# Substitutions in a nanobody against a DnaA C-terminal domain protein

The target is the chromosomal replication initiator DnaA C-terminal domain-containing protein from Tannerella forsythia.

Target sequence: MKEWALVNRACRACGVSKEELLSNSRKRDVVVARQMLCYVLRKKGYAWQMCGRVVGRDHATAMHGARVFAEQLSLGETLTVHVWQAFEGANALIASAGDRTCSF

Starting nanobody, numbered sequentially along its chain: EVQLVESGGGLVQAGGSLGLSCSASGLTSTILIMGWYRQAPGKQREFVARIIKAGLTFYADTVKGRFTISRDNAKNTVYLQMNSLKPEDTAVYYCSSITRYVEDYWGQGTLVTVSS

Predicted complex (target, then binder):
């Protein structure tokens, strides 16, 4: 039940359907959505097995996906940063304004 | 493991400024993101600011334009400059980090009191 709210939120942030998220799709947006969801679930204290079950994967895949998401976020990868800001409610508008003013 | 230690908290009058720092030690090469959260009495802990390894910064709406997060990579230290402080900024401020293993580490917190 709590997991489904997070799934819905991740789908909205990434622009993907729940069906795509649970599918075998390898489209970039769908892969990033699964990875973000595993990252968020882990940070909320879910065991890796539960993270995997939520996205239709085994625990090792969930663990790898969450770690990839964290790495991509730390590198400032554009899609990753955009979708995470949308998920967290941190407005992409605020980040864009900060980027325009960060030159100094 | 990573250890985080905050400093710089104290009492300041409304409209004033205060700088916080957070020093990281231990396995600091694993740290991907550092940030600040705060918790006022009787409230849930809330996000304040974060800085990622690439240098991008993110702020809560309630502090944007008044607070600035920065990092000194050589010192493994993150700073929070707080300007135009308001009584509602009164809280315990916590430094946080997340590692490449998706592990959260927290400091013990530093109290900031903003008097009217």
């Amino acid at each position: 039940m709590k997991e489904w709210a997070l799934v819905n939120r991740a789908c909205r942030a990434c622009g993907v359907s729940k069906e795509e998220l649970l599918s075998n799709s390898r489209k970039r947006d769908v892969v990033v959505a699964r990875q973000m969801l595993c990252y968020v679930l882990r940070k909320k204290g879910y065991a890796w097995q539960m993270c995997g079950r939520v996205v239709g994967r085994d625990h090792a895949t969930a663990m790898h996906g969450a770690r990839v998401f964290a790495e991509q976020l730390s590198l400032g990868e554009t899609l990753t940063v955009h979708v995470w800001q949308a998920f967290e409610g941190a407005n992409a508008l605020i980040a864009s304004a900060g980027d325009r003013t960060c030159s100094f | 493991e990573v250890q985080l230690v905050e400093s710089g908290g104290g009492l300041v009058q409304a409209g004033g400024s205060l700088g916080l720092s957070c020093s990281a030690s231990g396995l600091t090469s694993t740290i991907l993101i550092m940030g600040w959260y705060r918790q006022a009495p009787g409230k849930q802990r809330e996000f304040v600011a974060r800085i990622i390894k690439a240098g991008l910064t993110f702020y809560a709406d309630t502090v944007k334009g008044r607070f600035t997060i920065s990092r000194d990579n050589a010192k493994n230290t993150v700073y929070l400059q707080m300007n135009s402080l308001k009584p509602e900024d009164t809280a315990v401020y916590y430094c946080s980090s997340i590692t490449r293993y998706v592990e959260d580490y927290w400091g013990q917190g530093t109290l900031v009191t903003v008097s009217s």

All structures and binding effects described here are predicted by computation rather than measured in a laboratory.

## Mutant 1

How do two CDR2 substitutions, I to L at position 52 and F to V at position 58, affect the starting design?

Result: Predicted affinity falls sharply. Originally, binder I52 rests against target S74, and binder F58 against target V81 and Q85. The mutant has no reliably modelled binding position. Both replacements are hydrophobic but differently shaped, so either could spoil the fit. The starting design remains the current lead.

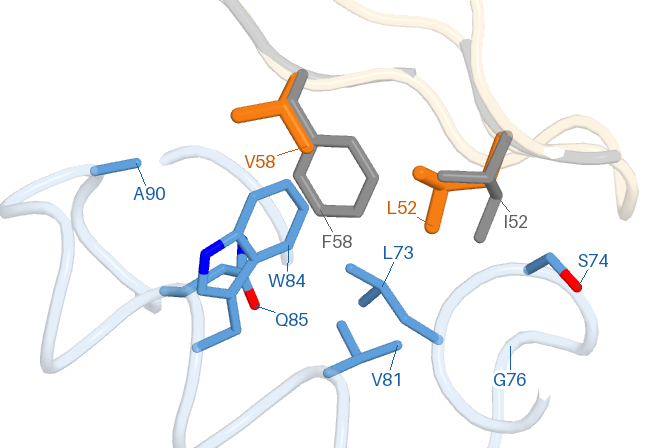
I52L and F58V laid onto the earlier pose near target S74, V81 and Q85, with old side chains gray, new ones orange and target residues blue. Throughout, dashed lines are the polar contacts of just the one model drawn; the description keeps to bonds found in a majority of the models.

## Mutant 2

What follows from T to I at position 28, in CDR1?

Result: The mutant ranks higher and becomes the current lead. A small polar side chain gives way to a hydrophobic one, but neither touches the target consistently, so the contacts do not explain the gain.

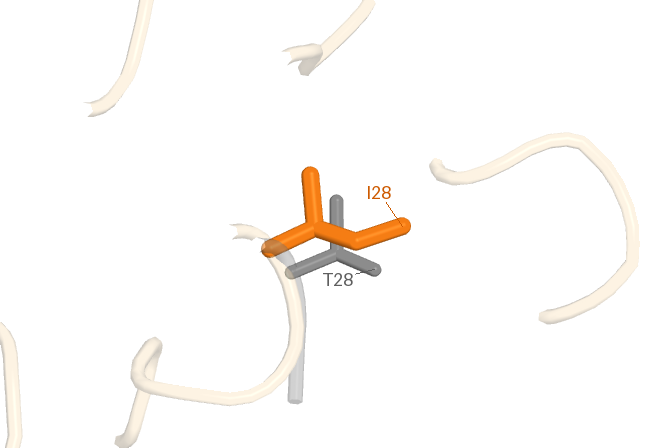
T28I, with no target residue close enough to be drawn.

## Mutant 3

What is the effect of A to S at position 54 (CDR2) together with D to E at position 104 (CDR3)?

Result: This mutant is expected to be a weaker binder and is set aside. Binder S54 keeps alanine's backbone hydrogen bond to target S74 and its contact with target L75. Binder E104 keeps the salt bridge to target K43. A hydroxyl beside leucine or a more flexible acid might carry a cost, but the unchanged contacts offer no explanation.

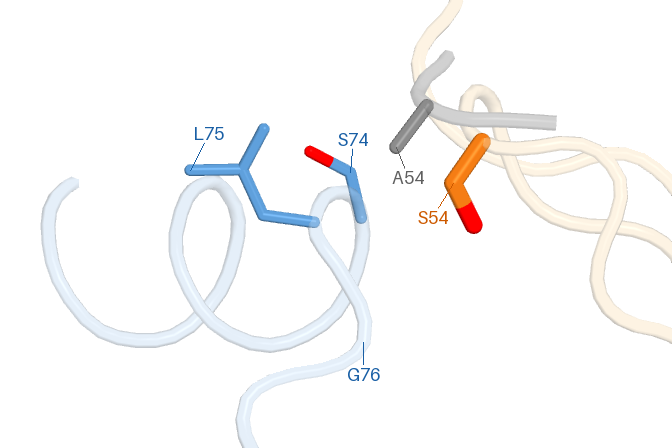
A54S beside target S74, L75 and G76.

## Mutant 4

How does F to L at position 58 fare alone?

Result: It ranks far lower, and the current lead stands. Binder F58 lies against target V81 and Q85, whereas the leucine mutant cannot be placed with confidence. Together with mutant 1, this suggests that a smaller aliphatic group does not reproduce the flat ring's fit at this stage.

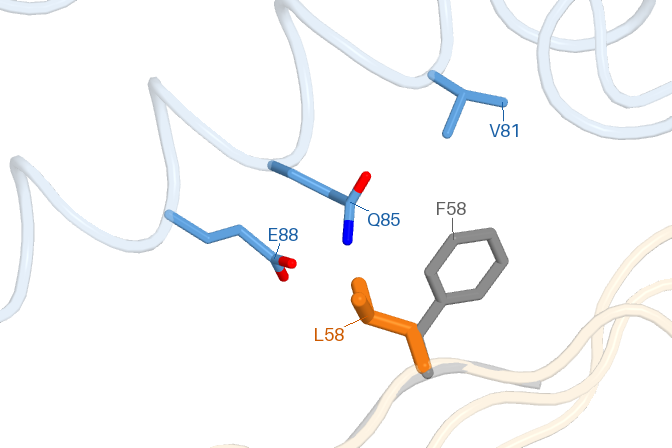
F58L laid onto the earlier pose, near target V81, Q85 and E88.

## Mutant 5

What happens with Y to N at position 59 (CDR2) and I to E at position 98 (CDR3)?

Result: Predicted affinity rises, and both substitutions enter the current lead. Binder I98 simply rests against target Y39 and K43. E98 retains those contacts while adding a hydrogen bond to Y39 and a salt bridge to K43, as suits a carboxylate facing a hydroxyl and a positive charge. Binder N59 grazes target N91, where tyrosine had no lasting partner. The pose shifts, and binder Y101 meets target R67. E98 is the likelier source of the gain, though the two substitutions are not separated.

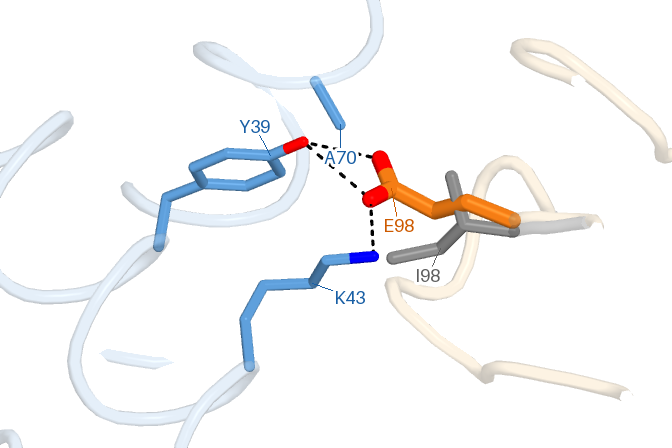
I98E beside target Y39, K43 and A70, with the old binder laid onto the new pose.

## Mutant 6

Where does G to Y at position 55, in CDR2, leave the design?

Result: It is expected to be a much weaker binder, so glycine stays. Binder G55 has no persistent target contact, yet with tyrosine no dependable pose emerges. Glycine permits backbone angles that other residues resist and takes up little room, and either property may matter in this loop.

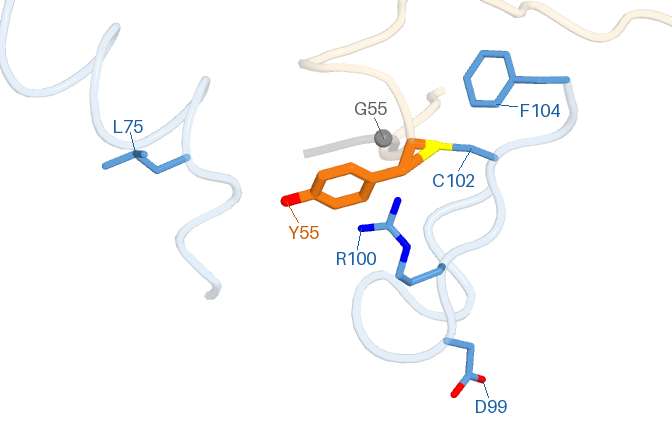
G55Y near target L75, D99, R100, C102 and F104.

## Mutant 7

What does I to W at position 31, in CDR1, do?

Result: The mutant ranks far below the current lead and is dropped. Neither residue holds a consistent target contact, but the pose moves. The bulky indole may reshape CDR1, although the contacts themselves do not account for the loss.

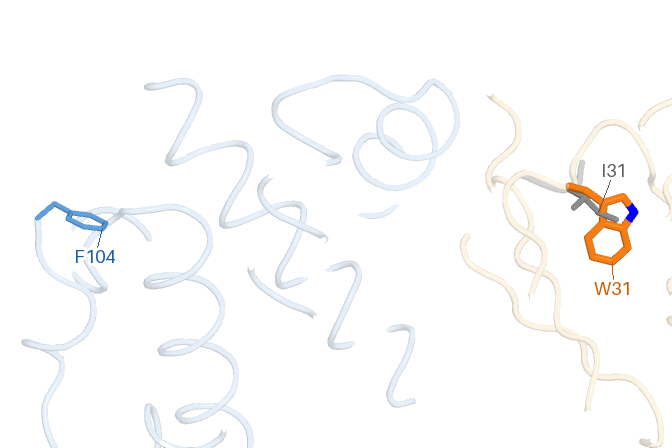
I31W near target F104.

## Mutant 8

How does N to Y at position 59 perform alongside D to E at position 104?

Result: Predicted affinity falls, and neither is kept. Binder Y59 trades a glancing touch on target N91 for contact with target L93, and binder T57 gains a hydrogen bond to the L93 backbone. Binder E104 preserves the salt bridge to target K43, but close packing against that lysine disappears at binder positions 98, 102 and 104. The longer acid may disturb this cluster. Mutant 3 also carries it and ranks lower, though neither mutant isolates it.

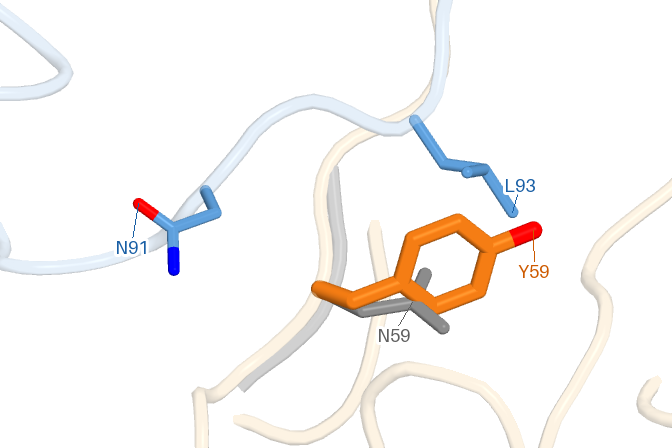
N59Y beside target N91 and L93.

## Mutant 9

What comes of I to F at position 33 (CDR1) with K to V at position 53 (CDR2)?

Result: The pair ranks lower, leaving the current lead in place. Binder I33 touches target L73, while the larger F33 also reaches target A70 and S74. Binder K53 lies against target S74, but the shorter V53 only brushes S74 and L75. The pose shifts, so the ring's extra contacts may come at the expense of the overall fit, or the lysine's reach may be missed.

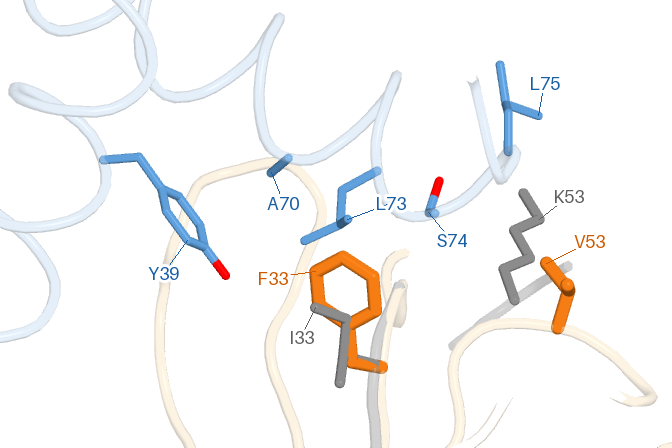
I33F and K53V near target A70, L73, S74 and L75, with the old binder laid onto the new pose.

## Mutant 10

What is the outcome of G to S at position 55 and Y to G at position 101 (CDR3)?

Result: Predicted affinity falls steeply, and the pair is discarded. Binder G55 has no regular partner, while binder Y101 rests on target R67, a natural pairing of an aromatic ring with arginine. The mutant's placement is too uncertain to assign contacts. Losing the ring could be responsible, as could replacing the glycine, given mutant 6.

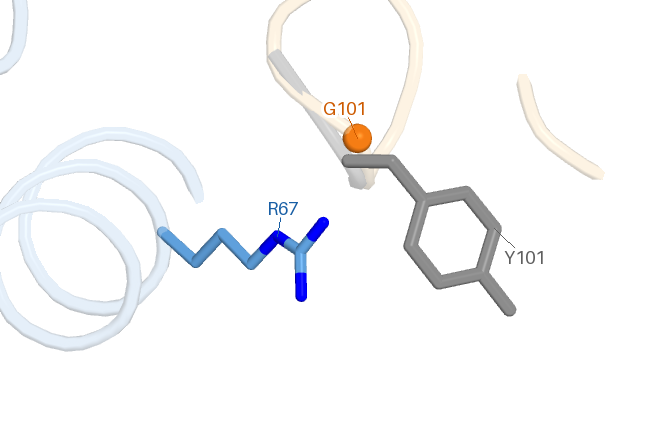
Y101G beside target R67.

## Mutant 11

How does the design respond to I to L at position 31 and D to W at position 104?

Result: It ranks much lower, so the current lead is retained. Binder position 31 still lacks a stable contact. Binder W104 touches target K43 but cannot form the aspartate's salt bridge. The pose shifts, and binder E98 loses its close packing against K43. The missing charge is a plausible cause, though L31 may contribute.

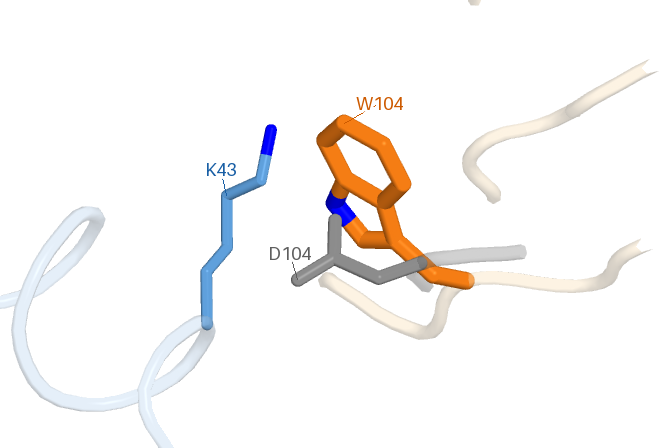
D104W beside target K43.

## Mutant 12

What about I to V at position 31 with N to E at position 59?

Result: The expected outcome is a weaker binder, which is not carried forward. Binder V31, like isoleucine, has no steady partner. Binder E59 loses the faint contact with target N91, and the pose shifts. These small contact differences explain little, but all three mutants replacing I31 have moved the pose, hinting at a structural role.

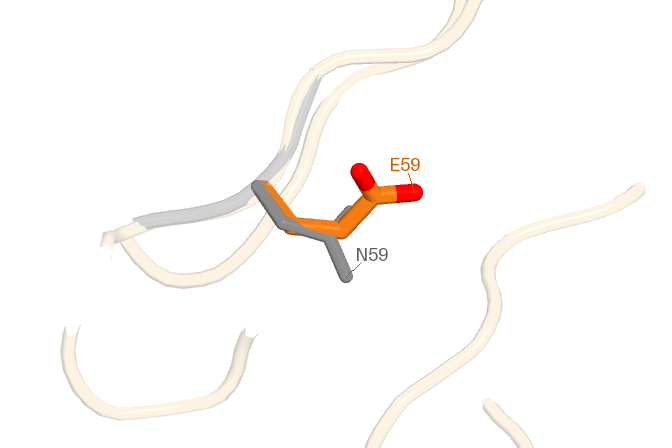
N59E with the old binder laid onto the new pose and no target residue close enough to be drawn.

## Mutant 13

What does R to E at position 50, in CDR2, bring?

Result: Predicted affinity falls by a wide margin, and arginine stays. Binder R50 lies against target W84, while the glutamate mutant yields no trustworthy pose. A long, positive side chain suits tryptophan's electron-rich ring, and a shorter, negative one probably forfeits that advantage.

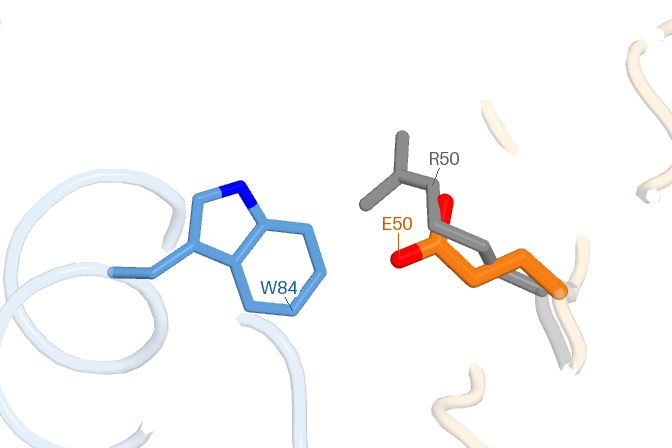
R50E laid onto the earlier pose, beside target W84.

## Mutant 14

How do M to V at position 34 (CDR1) and F to D at position 58 fare together?

Result: The mutant is expected to be a stronger binder and takes over as the current lead. Binder F58 lies against target V81, W84 and Q85, whereas D58 meets A92 and L93 in the target's C-terminal loop. Binder V34 touches target F104, where methionine had no lasting contact. Binder I52 and L56 also gain target L93, and binder K53 gains target F104, although binder I33 loses target L73.

The gain plausibly reflects wider engagement of this loop. The ring at position 58 is thus dispensable here, despite mutants 1 and 4, but neither substitution can be credited alone.

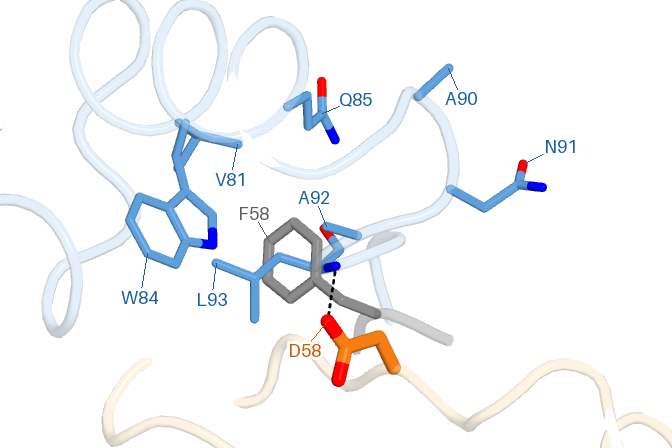
F58D among target V81, W84, Q85, A92 and L93.

## Mutant 15

What is the consequence of L to G at position 56, in CDR2?

Result: The mutant ranks far lower and is not adopted. Binder L56 nestles against target L93, I94 and A95, and glycine keeps none of these contacts. A new salt bridge between binder R50 and target E88 apparently cannot make up for leaving that hydrophobic stretch uncovered.

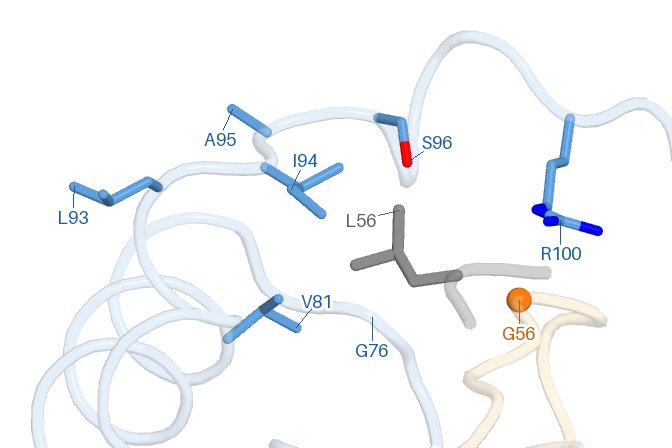
L56G near target L93, I94 and A95.

## Mutant 16

What happens when G to Y at position 55 is combined with V to W at position 102 (CDR3)?

Result: Predicted affinity falls heavily, and the current lead holds. Binder G55 grazes target S96 and D99, while Y55 has no steady contact. Binder V102 fits among target Y39, R42, K43, A66 and R67. In the mutant's different pose, W102 instead hydrogen-bonds to the backbone of target R26 and rests on target R28. Tryptophan may be too large for the original site, but Y55 alone already carries a large penalty in mutant 6.

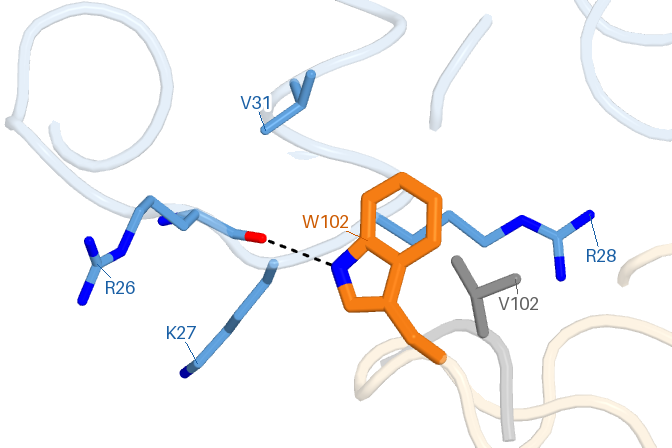
V102W near target R26, K27, R28 and V31, with the old binder laid onto the new pose.

## The best design

Mutant 14 is the best overall, ranking far above the start with a confidently predicted interface. It carries T to I at position 28, M to V at position 34, F to D at position 58, Y to N at position 59 and I to E at position 98.

Final sequence: EVQLVESGGGLVQAGGSLGLSCSASGLISTILIVGWYRQAPGKQREFVARIIKAGLTDNADTVKGRFTISRDNAKNTVYLQMNSLKPEDTAVYYCSSETRYVEDYWGQGTLVTVSS

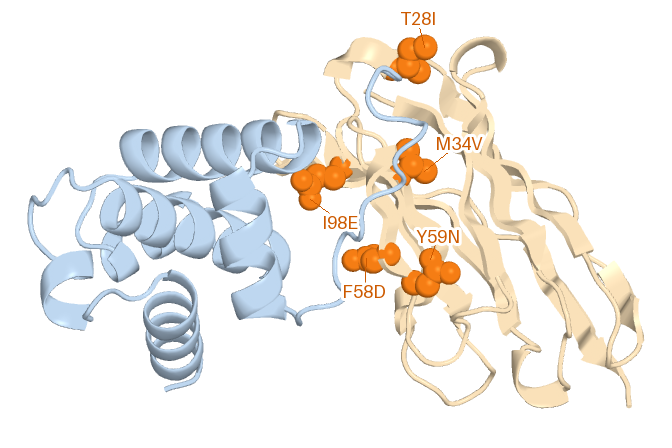
The final complex, with the target pale blue, the binder pale orange and side chains that differ from the start shown as orange spheres.

## What this target wants from a binder

On the target's helices, the predictions favor acids around K43: binder E98, which also hydrogen-bonds to target Y39, and the short D104. They favor a compact hydrophobic residue at binder position 102 and an aromatic one at 101 against target R67, though these preferences rest on paired substitutions. Binder L32, I52, K53 and A54 surround target S74, with A54 supplying a backbone hydrogen bond.

Along the target's C-terminal loop, the predictions favor a hydrophobic side chain at binder position 56 to cover target L93, I94 and A95. Binder R50 and D58 also meet L93, and binder T57 bonds backbone to backbone with I94. Binder I31, V34, K53 and framework R71 gather around target F104.

The predictions argue against reversing the charge at binder position 50, stripping the side chain from 56, or adding bulk at 31 or 55, where isoleucine and glycine fare best. Judging by the paired substitutions, lengthening or removing the acid at binder position 104 is also best avoided.